The starting design is a nanobody that rests against a DUF4399 domain-containing protein from Pseudomonadota, using both its CDR loops and one face of its framework. Residues are numbered sequentially along each chain, not by an antibody scheme.

Target sequence: MIKIFSLIIPFLFFSLETTSNDFDSLECREGNPEVFFITPNQNLVTSTGVINLEFGIKNFNIAPAGQMACDSGHHHLLINVPLPDLTRPIPSDENHIHYGKGQTSDTIELPKGVHRLRLVLGNFAHIPHEDPIISDELIIEVR

Starting nanobody: QVQLQESGGGLVQAGGSLRLSCAASGNSEDLNTLGWYRQAPGKEREFVAAINVGGNTKYADSVKGRFTISRDNAKNTVYLQMNSLKPEDTAVYYCASILIGYWGQGTQVTVSS

Predicted complex (target, then binder):
Amino acid sequence: MIKIFSLIIPFLFFSLETTSNDFDSLECREGNPEVFFITPNQNLVTSTGVINLEFGIKNFNIAPAGQMACDSGHHHLLINVPLPDLTRPIPSDENHIHYGKGQTSDTIELPKGVHRLRLVLGNFAHIPHEDPIISDELIIEVR
Amino acid sequence: QVQLQESGGGLVQAGGSLRLSCAASGNSEDLNTLGWYRQAPGKEREFVAAINVGGNTKYADSVKGRFTISRDNAKNTVYLQMNSLKPEDTAVYYCASILIGYWGQGTQVTVSS
């Protein structure tokens, strides 16, 4: 005769995780992260200055800036500038465009000439990750 | 449109304390995560601390244990309590809307030895 009904209700733990500032830790990675241009997928010579861009990511998550997770980031586009100090927030200006809402596409206007484009992932605070995740350079010539 | 107004900076001796305030206004999405950055003369801007509407925080290693970020969601105001100040904490401190990468005008903190 089975008579035992034992309902064990586990306490719901909500952890208020007091996050440390170790937001770039390599320990969070599950593979080798990559960032790249989907469009254009190679260097481009064009007569139009209106350029459609699509950004890709591999082995890493896209999240808006301000989301406090260590295996995620958002795209920053560098136009005609060298890599910034990779330990500091990436600048925000006409040569450093951040996609802080997690956007993966944009349309930009480039004047005639040769332009050098590069993607860098930023963490929740707009700082490149430890062992930074940086694309190959894309060259666009507008004739 | 996001507006950020910092206050509470000043001159303090090493080992002293200051409390910074930032009054924020704008879309609730843009104010979800607010923070503090700082820039010392001749150096690049650096992250200090951040807090979201849920009260989750992050700190730079250099300030952990000395600085406490807090917020009053009803007033859209964020605070930075700075204790055990060192001369290397001397900088302009900027309030930020982290989602959109927007910084205020900043408030000067000077820590004398």
């Amino acid at each position: 005769m089975i008579k035992i009904f034992s309902l064990i209700i586990p306490f719901l733990f909500f952890s208020l995780e007091t996050t440390s500032n170790d937001f770039d830790s390599l320990e969070c990675r599950e593979g080798n992260p990559e960032v790249f241009f989907i469009t254009p997928n190679q260097n481009l010579v064009t007569s139009t200055g209106v350029i459609n861009l699509e950004f890709g990511i591999k082995n890493f998550n896209i999240a808006p800036a301000g989301q406090m997770a260590c295996d995620s980031g958002h795209h920053h586009l560098l136009i005609n500038v060298p890599l910034p100090d990779l330990t500091r927030p990436i600048p925000s200006d006409e040569n450093h465009i951040h996609y802080g809402k997690g956007q993966t596409s944009d349309t930009i206007e480039l004047p005639k000439g040769v332009h050098r484009l590069r993607l860098v992932l930023g963490n929740f605070a707009h700082i490149p990750h430890e062992d930074p995740i940086i694309s190959d350079e894309l060259i666009i010539e507008v004739r | 449109q996001v507006q950020l107004q910092e206050s509470g900076g000043g001159l303090v001796q090493a080992g002293g304390s200051l409390r910074l305030s930032c009054a924020a206004s704008g879309n609730s999405e843009d104010l979800n995560t607010l923070g503090w950055y700082r820039q010392a003369p001749g150096k690049e801007r650096e992250f200090v601390a951040a807090i979201n509407v849920g009260g989750n925080t992050k700190y730079a290693d250099s300030v952990k244990g000395r600085f406490t970020i807090s917020r009053d969601n009803a007033k859209n105001t964020v605070y930075l309590q700075m204790n055990s100040l060192k001369p290397e904490d001397t900088a302009v401190y900027y309030c930020a809307s982290i989602l959109i990468g927007y910084w205020g005008q900043g408030t000067q903190v000077t820590v004398s030895s």

The site consists mostly of loops. The nanobody's F47, A50 and K58 gather around target F124, with F47 also reaching target F23, A125 and I127. T33 in CDR1 and I98 in CDR3 hydrogen-bond to the backbone of target G66 and H126, respectively. In the framework, Y37 lies against target P89, and E46 forms a salt bridge with target R88.

All structures and outcomes here come from computation, not from experiment. Each variant mutates the nanobody and is compared with the incumbent, the best design up to that point.

The first variant is I100->V, in CDR3, where the isoleucine only grazes target H98 and K101. Predicted affinity falls sharply, and the complex can no longer be modelled with confidence. So light a contact does not explain the loss; the extra methyl group may help shape the loop.

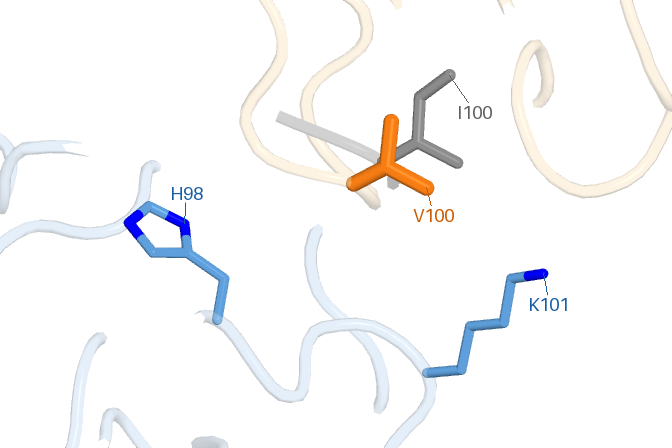
I100->V near target H98 and K101, with the old side chain in gray, the new one in orange and target residues in blue. Throughout, dashed lines are the polar contacts of just the one model drawn; the text follows the consensus of the predictions, so the two can differ.

Next door, L99->Q replaces a leucine that lies against target K101. The variant ranks lower, with no dependable binding mode. Lysine has a hydrocarbon stem beneath its charged tip, and leucine plausibly covers that stem better than a polar amide does.

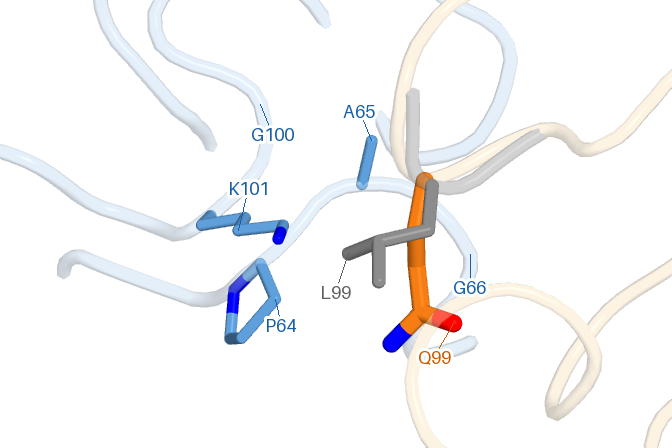
L99->Q with target P64, A65, G66, G100 and K101.

In CDR2, K58->Y changes a lysine that stretches across target F23, M68 and F124. This is predicted to be strongly deleterious, and the placement of the nanobody becomes uncertain. Those hydrophobic neighbors might seem to invite a ring, but the space may suit a slender, flexible chain better.

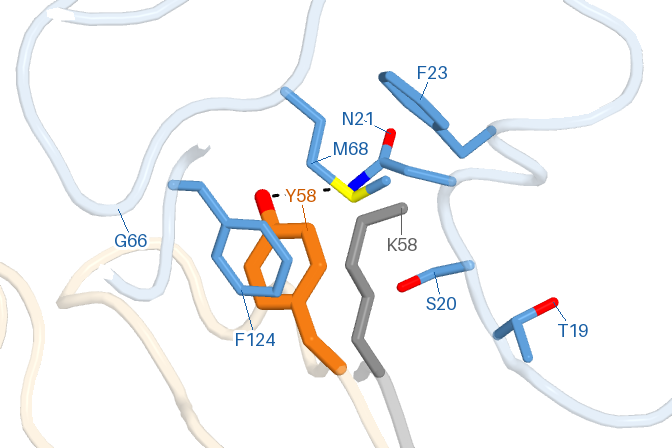
K58->Y with target N21, F23, M68 and F124.

K58->F/Y59->F puts phenylalanine at the same site and removes the hydroxyl from Y59, whose backbone hydrogen-bonds to target N21. The pair ranks far lower and yields no reliable pose. A ring at 58 is the natural suspect after the tyrosine result, though the two mutations are not separated.

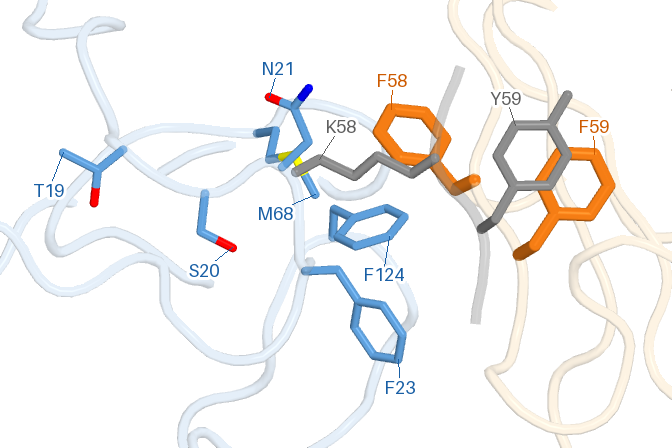
K58->F/Y59->F with target N21, F23, M68 and F124.

K58->R/Y59->K revisits both residues, the lysine on the hydrophobic patch and the tyrosine beside target N21. The combination is predicted to be beneficial and becomes the incumbent. R58 lies against target L26, M68 and F124 and adds a hydrogen bond to the M68 backbone, while K59 makes no lasting contact. Arginine keeps a flexible stem and offers a broader hydrogen-bonding tip, which could explain the gain, but neither mutation is tested alone.

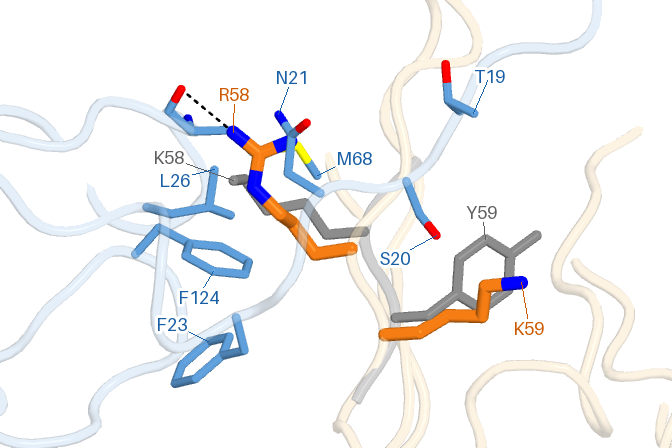
K58->R/Y59->K with target N21, F23, L26, M68 and F124.

T33->V/R58->K alters a threonine that touches target G66 and bonds to its backbone, and trades the arginine bonded to target M68 back for lysine. It is expected to hurt badly, and no convincing complex emerges. Valine has threonine's shape without its hydroxyl, and lysine lacks arginine's guanidinium, so hydrogen bonds may be lost at either site or both.

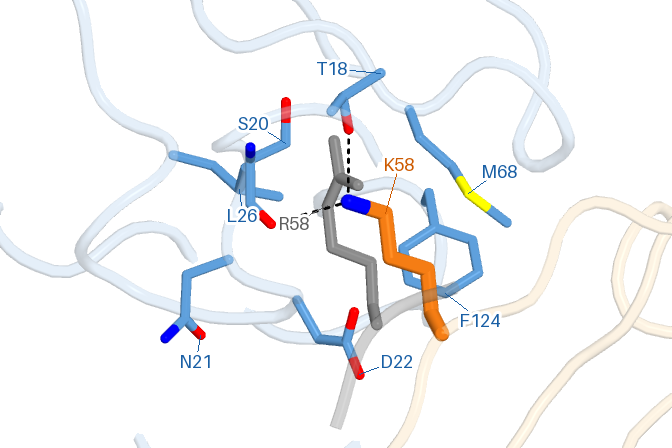
The R58->K mutation with target L26, M68 and F124.

Back in CDR3, I98->L swaps isomers at a residue that contacts target A65 and G66 and uses its backbone to bond with target H126. Predicted affinity rises, and L98 joins R58 and K59 in the incumbent. The leucine keeps the hydrogen bond and the G66 contact but now meets F124 in place of A65. Moving the branch point one carbon outward probably lets it reach the aromatic ring.

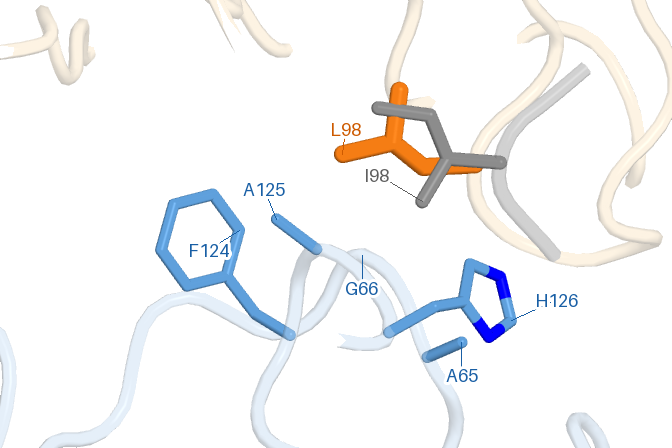
I98->L with target A65, G66, F124, A125 and H126.

N56->W installs a large ring in CDR2, where asparagine only brushes target M68. The mutation is computed to be highly unfavorable. The tryptophan merely skims target N21 and M68, so its bulk seems to buy almost no packing. A salt bridge appears elsewhere, between the nanobody's D30 and target K101, and the contacts leave the size of the drop unexplained.

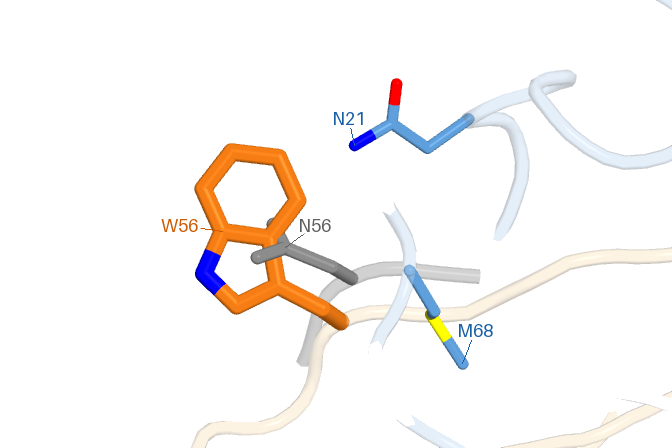
N56->W with target N21 and M68.

R58->I exchanges the arginine spanning target L26, M68 and F124 for a shorter, purely hydrophobic residue. It ranks far below the incumbent, without a trustworthy pose. Isoleucine cannot make the side-chain hydrogen bond to M68, and its branch close to the backbone may fit poorly where unbranched stems have worked.

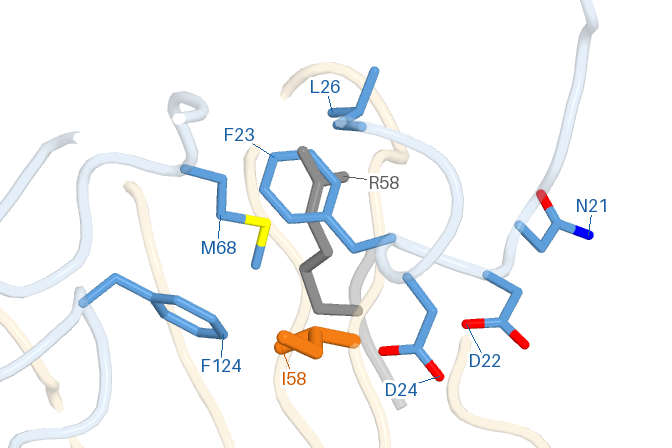
R58->I with target F23, L26, M68 and F124.

T57->L acts on a CDR2 threonine in glancing contact with target N21, D22 and M68. This variant is expected to hurt. Leucine settles against N21, and the nanobody's K64 gains a salt bridge with target D22, yet the additions bring no net benefit. This polar edge of the site may prefer a small hydroxyl-bearing residue.

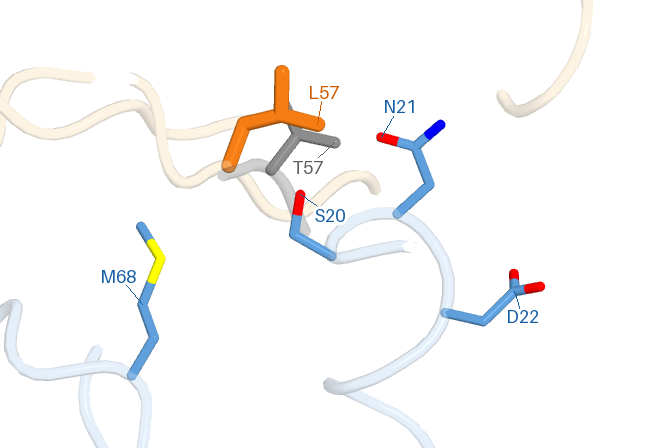
T57->L with target S20, N21, D22 and M68.

L98->P changes the leucine that rests on target G66 and F124 and bonds through its backbone to target H126. Predicted affinity drops steeply, and the binding mode is left unresolved. Proline has no backbone NH, restricts the loop and has little reach, so it could disrupt both the hydrogen bond and the packing.

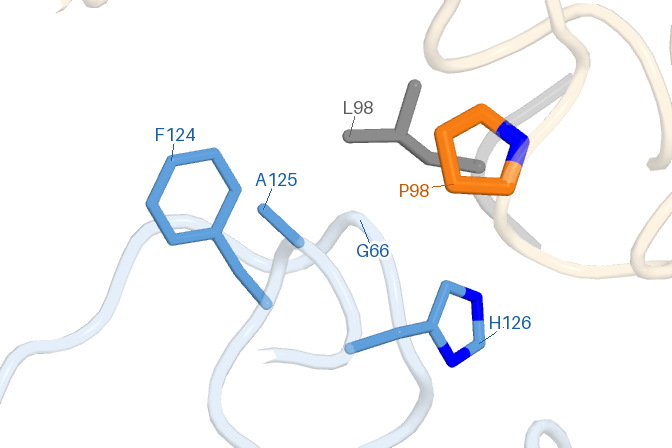
L98->P, laid onto the earlier design's pose, with target G66, F124, A125 and H126.

I51->M/L99->F combines a CDR2 change at the fringe of target M68 with a ring in place of the leucine on target K101. The pair is predicted to be very deleterious, with no well-defined complex. Phenylalanine may be too bulky, or methionine may disturb the support for CDR2; this variant cannot distinguish them.

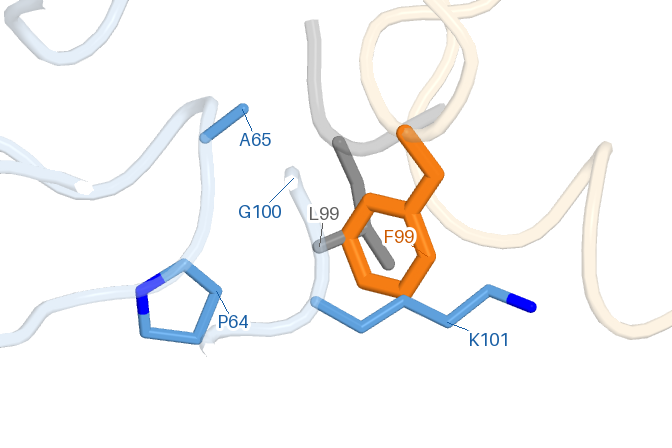
The L99->F mutation with target P64, A65, G100 and K101.

L99->W places a still larger ring at that contact with target K101, this time as a single mutation. It ranks much lower, and its pose is doubtful. Together with the glutamine result, this suggests that position 99 needs hydrophobicity within a modest size.

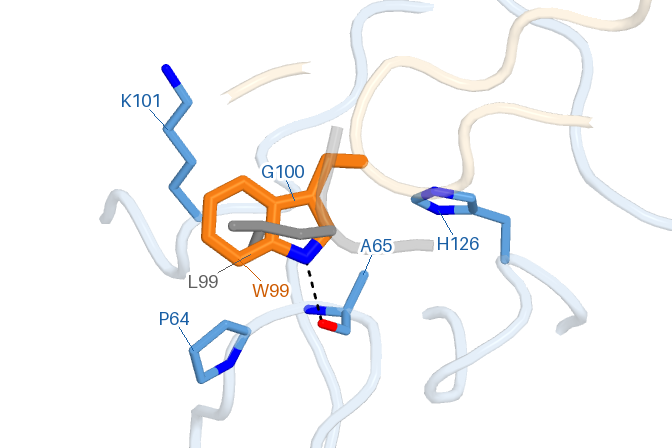
L99->W with target P64, A65, G100, K101 and H126.

N52->L/R58->F makes two CDR2 residues hydrophobic: an asparagine that scarcely meets target M68, and the arginine that covers M68 and F124. The result is computed to be strongly unfavorable, and the nanobody finds no clear placement. That agrees with the earlier rings at 58, although the share due to N52->L is unknown.

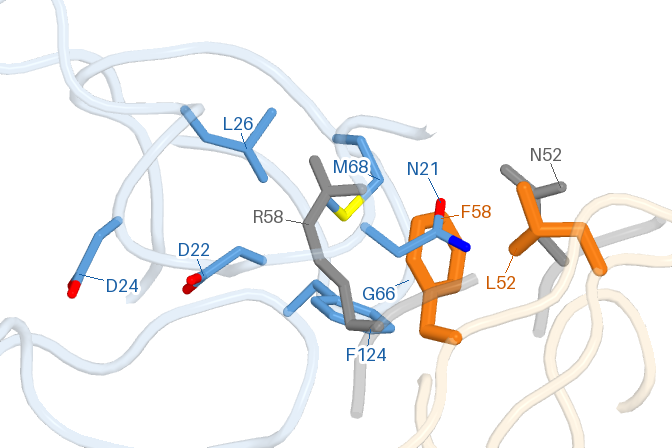
N52->L/R58->F with target L26, G66, M68 and F124.

L98->N/G101->F makes the leucine on target G66 and F124 polar, and adds a ring to a CDR3 glycine that lightly touches target H126. It is expected to hurt a great deal, and no credible pose results. Asparagine could be a poor partner for F124, or the new ring could crowd the loop.

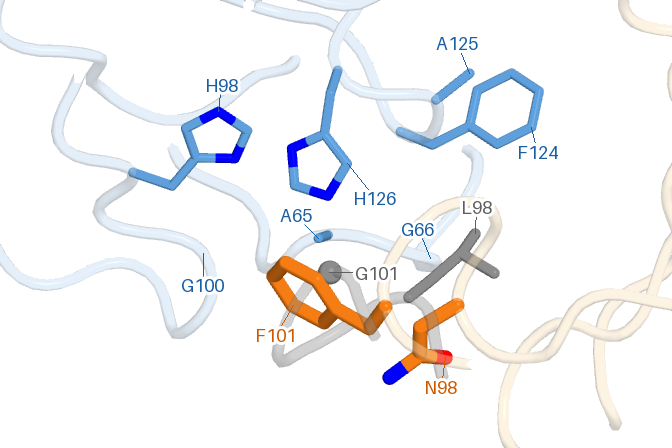
L98->N/G101->F with target A65, G66, F124, A125 and H126.

G101->F now comes alone, at the same glycine beside target H126. It ranks higher and is carried into the incumbent. The ring lies against target P89, S92 and H126, apparently filling space that glycine leaves empty. In the framework, E44 gains a backbone hydrogen bond to target R88 as E46 stops packing against it, and R58 loses touch with target L26. This result also points to L98->N as the liability in the preceding pair.

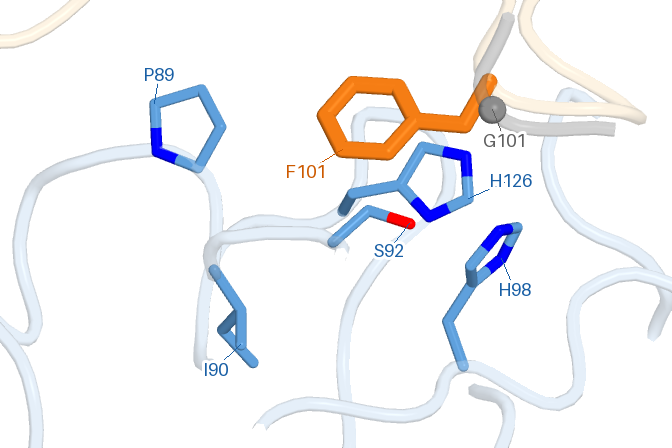
G101->F with target P89, I90, S92, H98 and H126.

R58->G removes the side chain that covers target M68 and F124 and bonds to the M68 backbone. Predicted affinity falls. Glycine keeps only faint contact with target N21, F23, M68 and F124, while target D24 ends up salt-bridged to the nanobody's K64 and near its like-charged D61. The setback is milder than those for tyrosine or isoleucine in earlier backgrounds, hinting that a misfit here costs more than a gap.

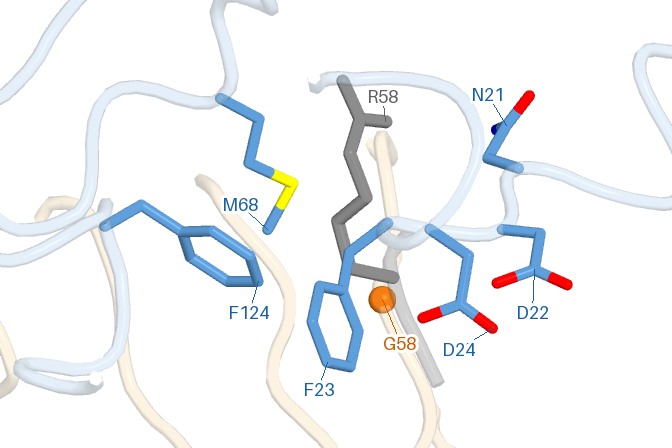
R58->G with target N21, F23, D24, M68 and F124.

The best design overall carries K58->R/Y59->K/I98->L/G101->F. It ranks far above the start, and its interface is predicted with confidence.

Final nanobody: QVQLQESGGGLVQAGGSLRLSCAASGNSEDLNTLGWYRQAPGKEREFVAAINVGGNTRKADSVKGRFTISRDNAKNTVYLQMNSLKPEDTAVYYCASLLIFYWGQGTQVTVSS

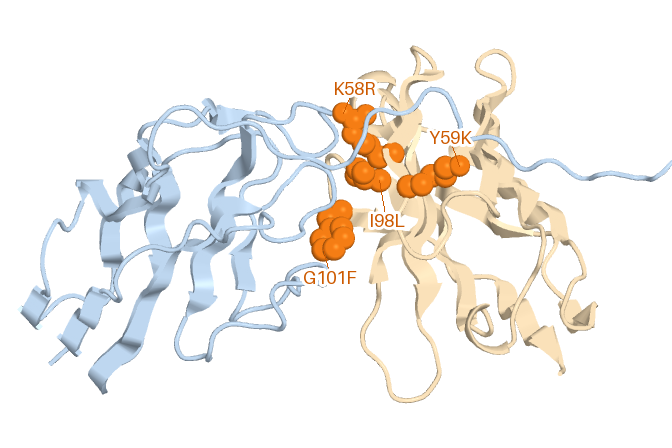
The whole final complex, with the target in pale blue, the nanobody in pale orange and the side chains that differ from the start as orange spheres.

For this target, the predictions favor a close hydrophobic fit around its F124, supported by hydrogen bonds to its loop backbones. On the nanobody, F47, R58 and L98 all meet that ring. Position 58 does best with a long, flexible side chain, particularly an arginine that bonds to target M68, here accompanied by K59. Position 98 favors leucine with an intact backbone bond to target H126, and 101 favors phenylalanine against target P89 and H126. Leucine at 99, over target K101, and isoleucine at 100 are worth keeping.

Polar anchors complete the modelled interface: the nanobody's T33 bonds to target G66, Y37 to target A125 and T57 to target S20. Their individual contributions are less certain, as is the cost of the nanobody's E44 sitting near the like-charged target D85.

The predictions argue against rings, isoleucine or glycine at 58, proline or asparagine at 98, and glutamine or bulky aromatics at 99. They also disfavor larger hydrophobic residues at 56 and 57, along the polar edge of the site. Added bulk is favored only where it finds a surface to rest on, as at 101.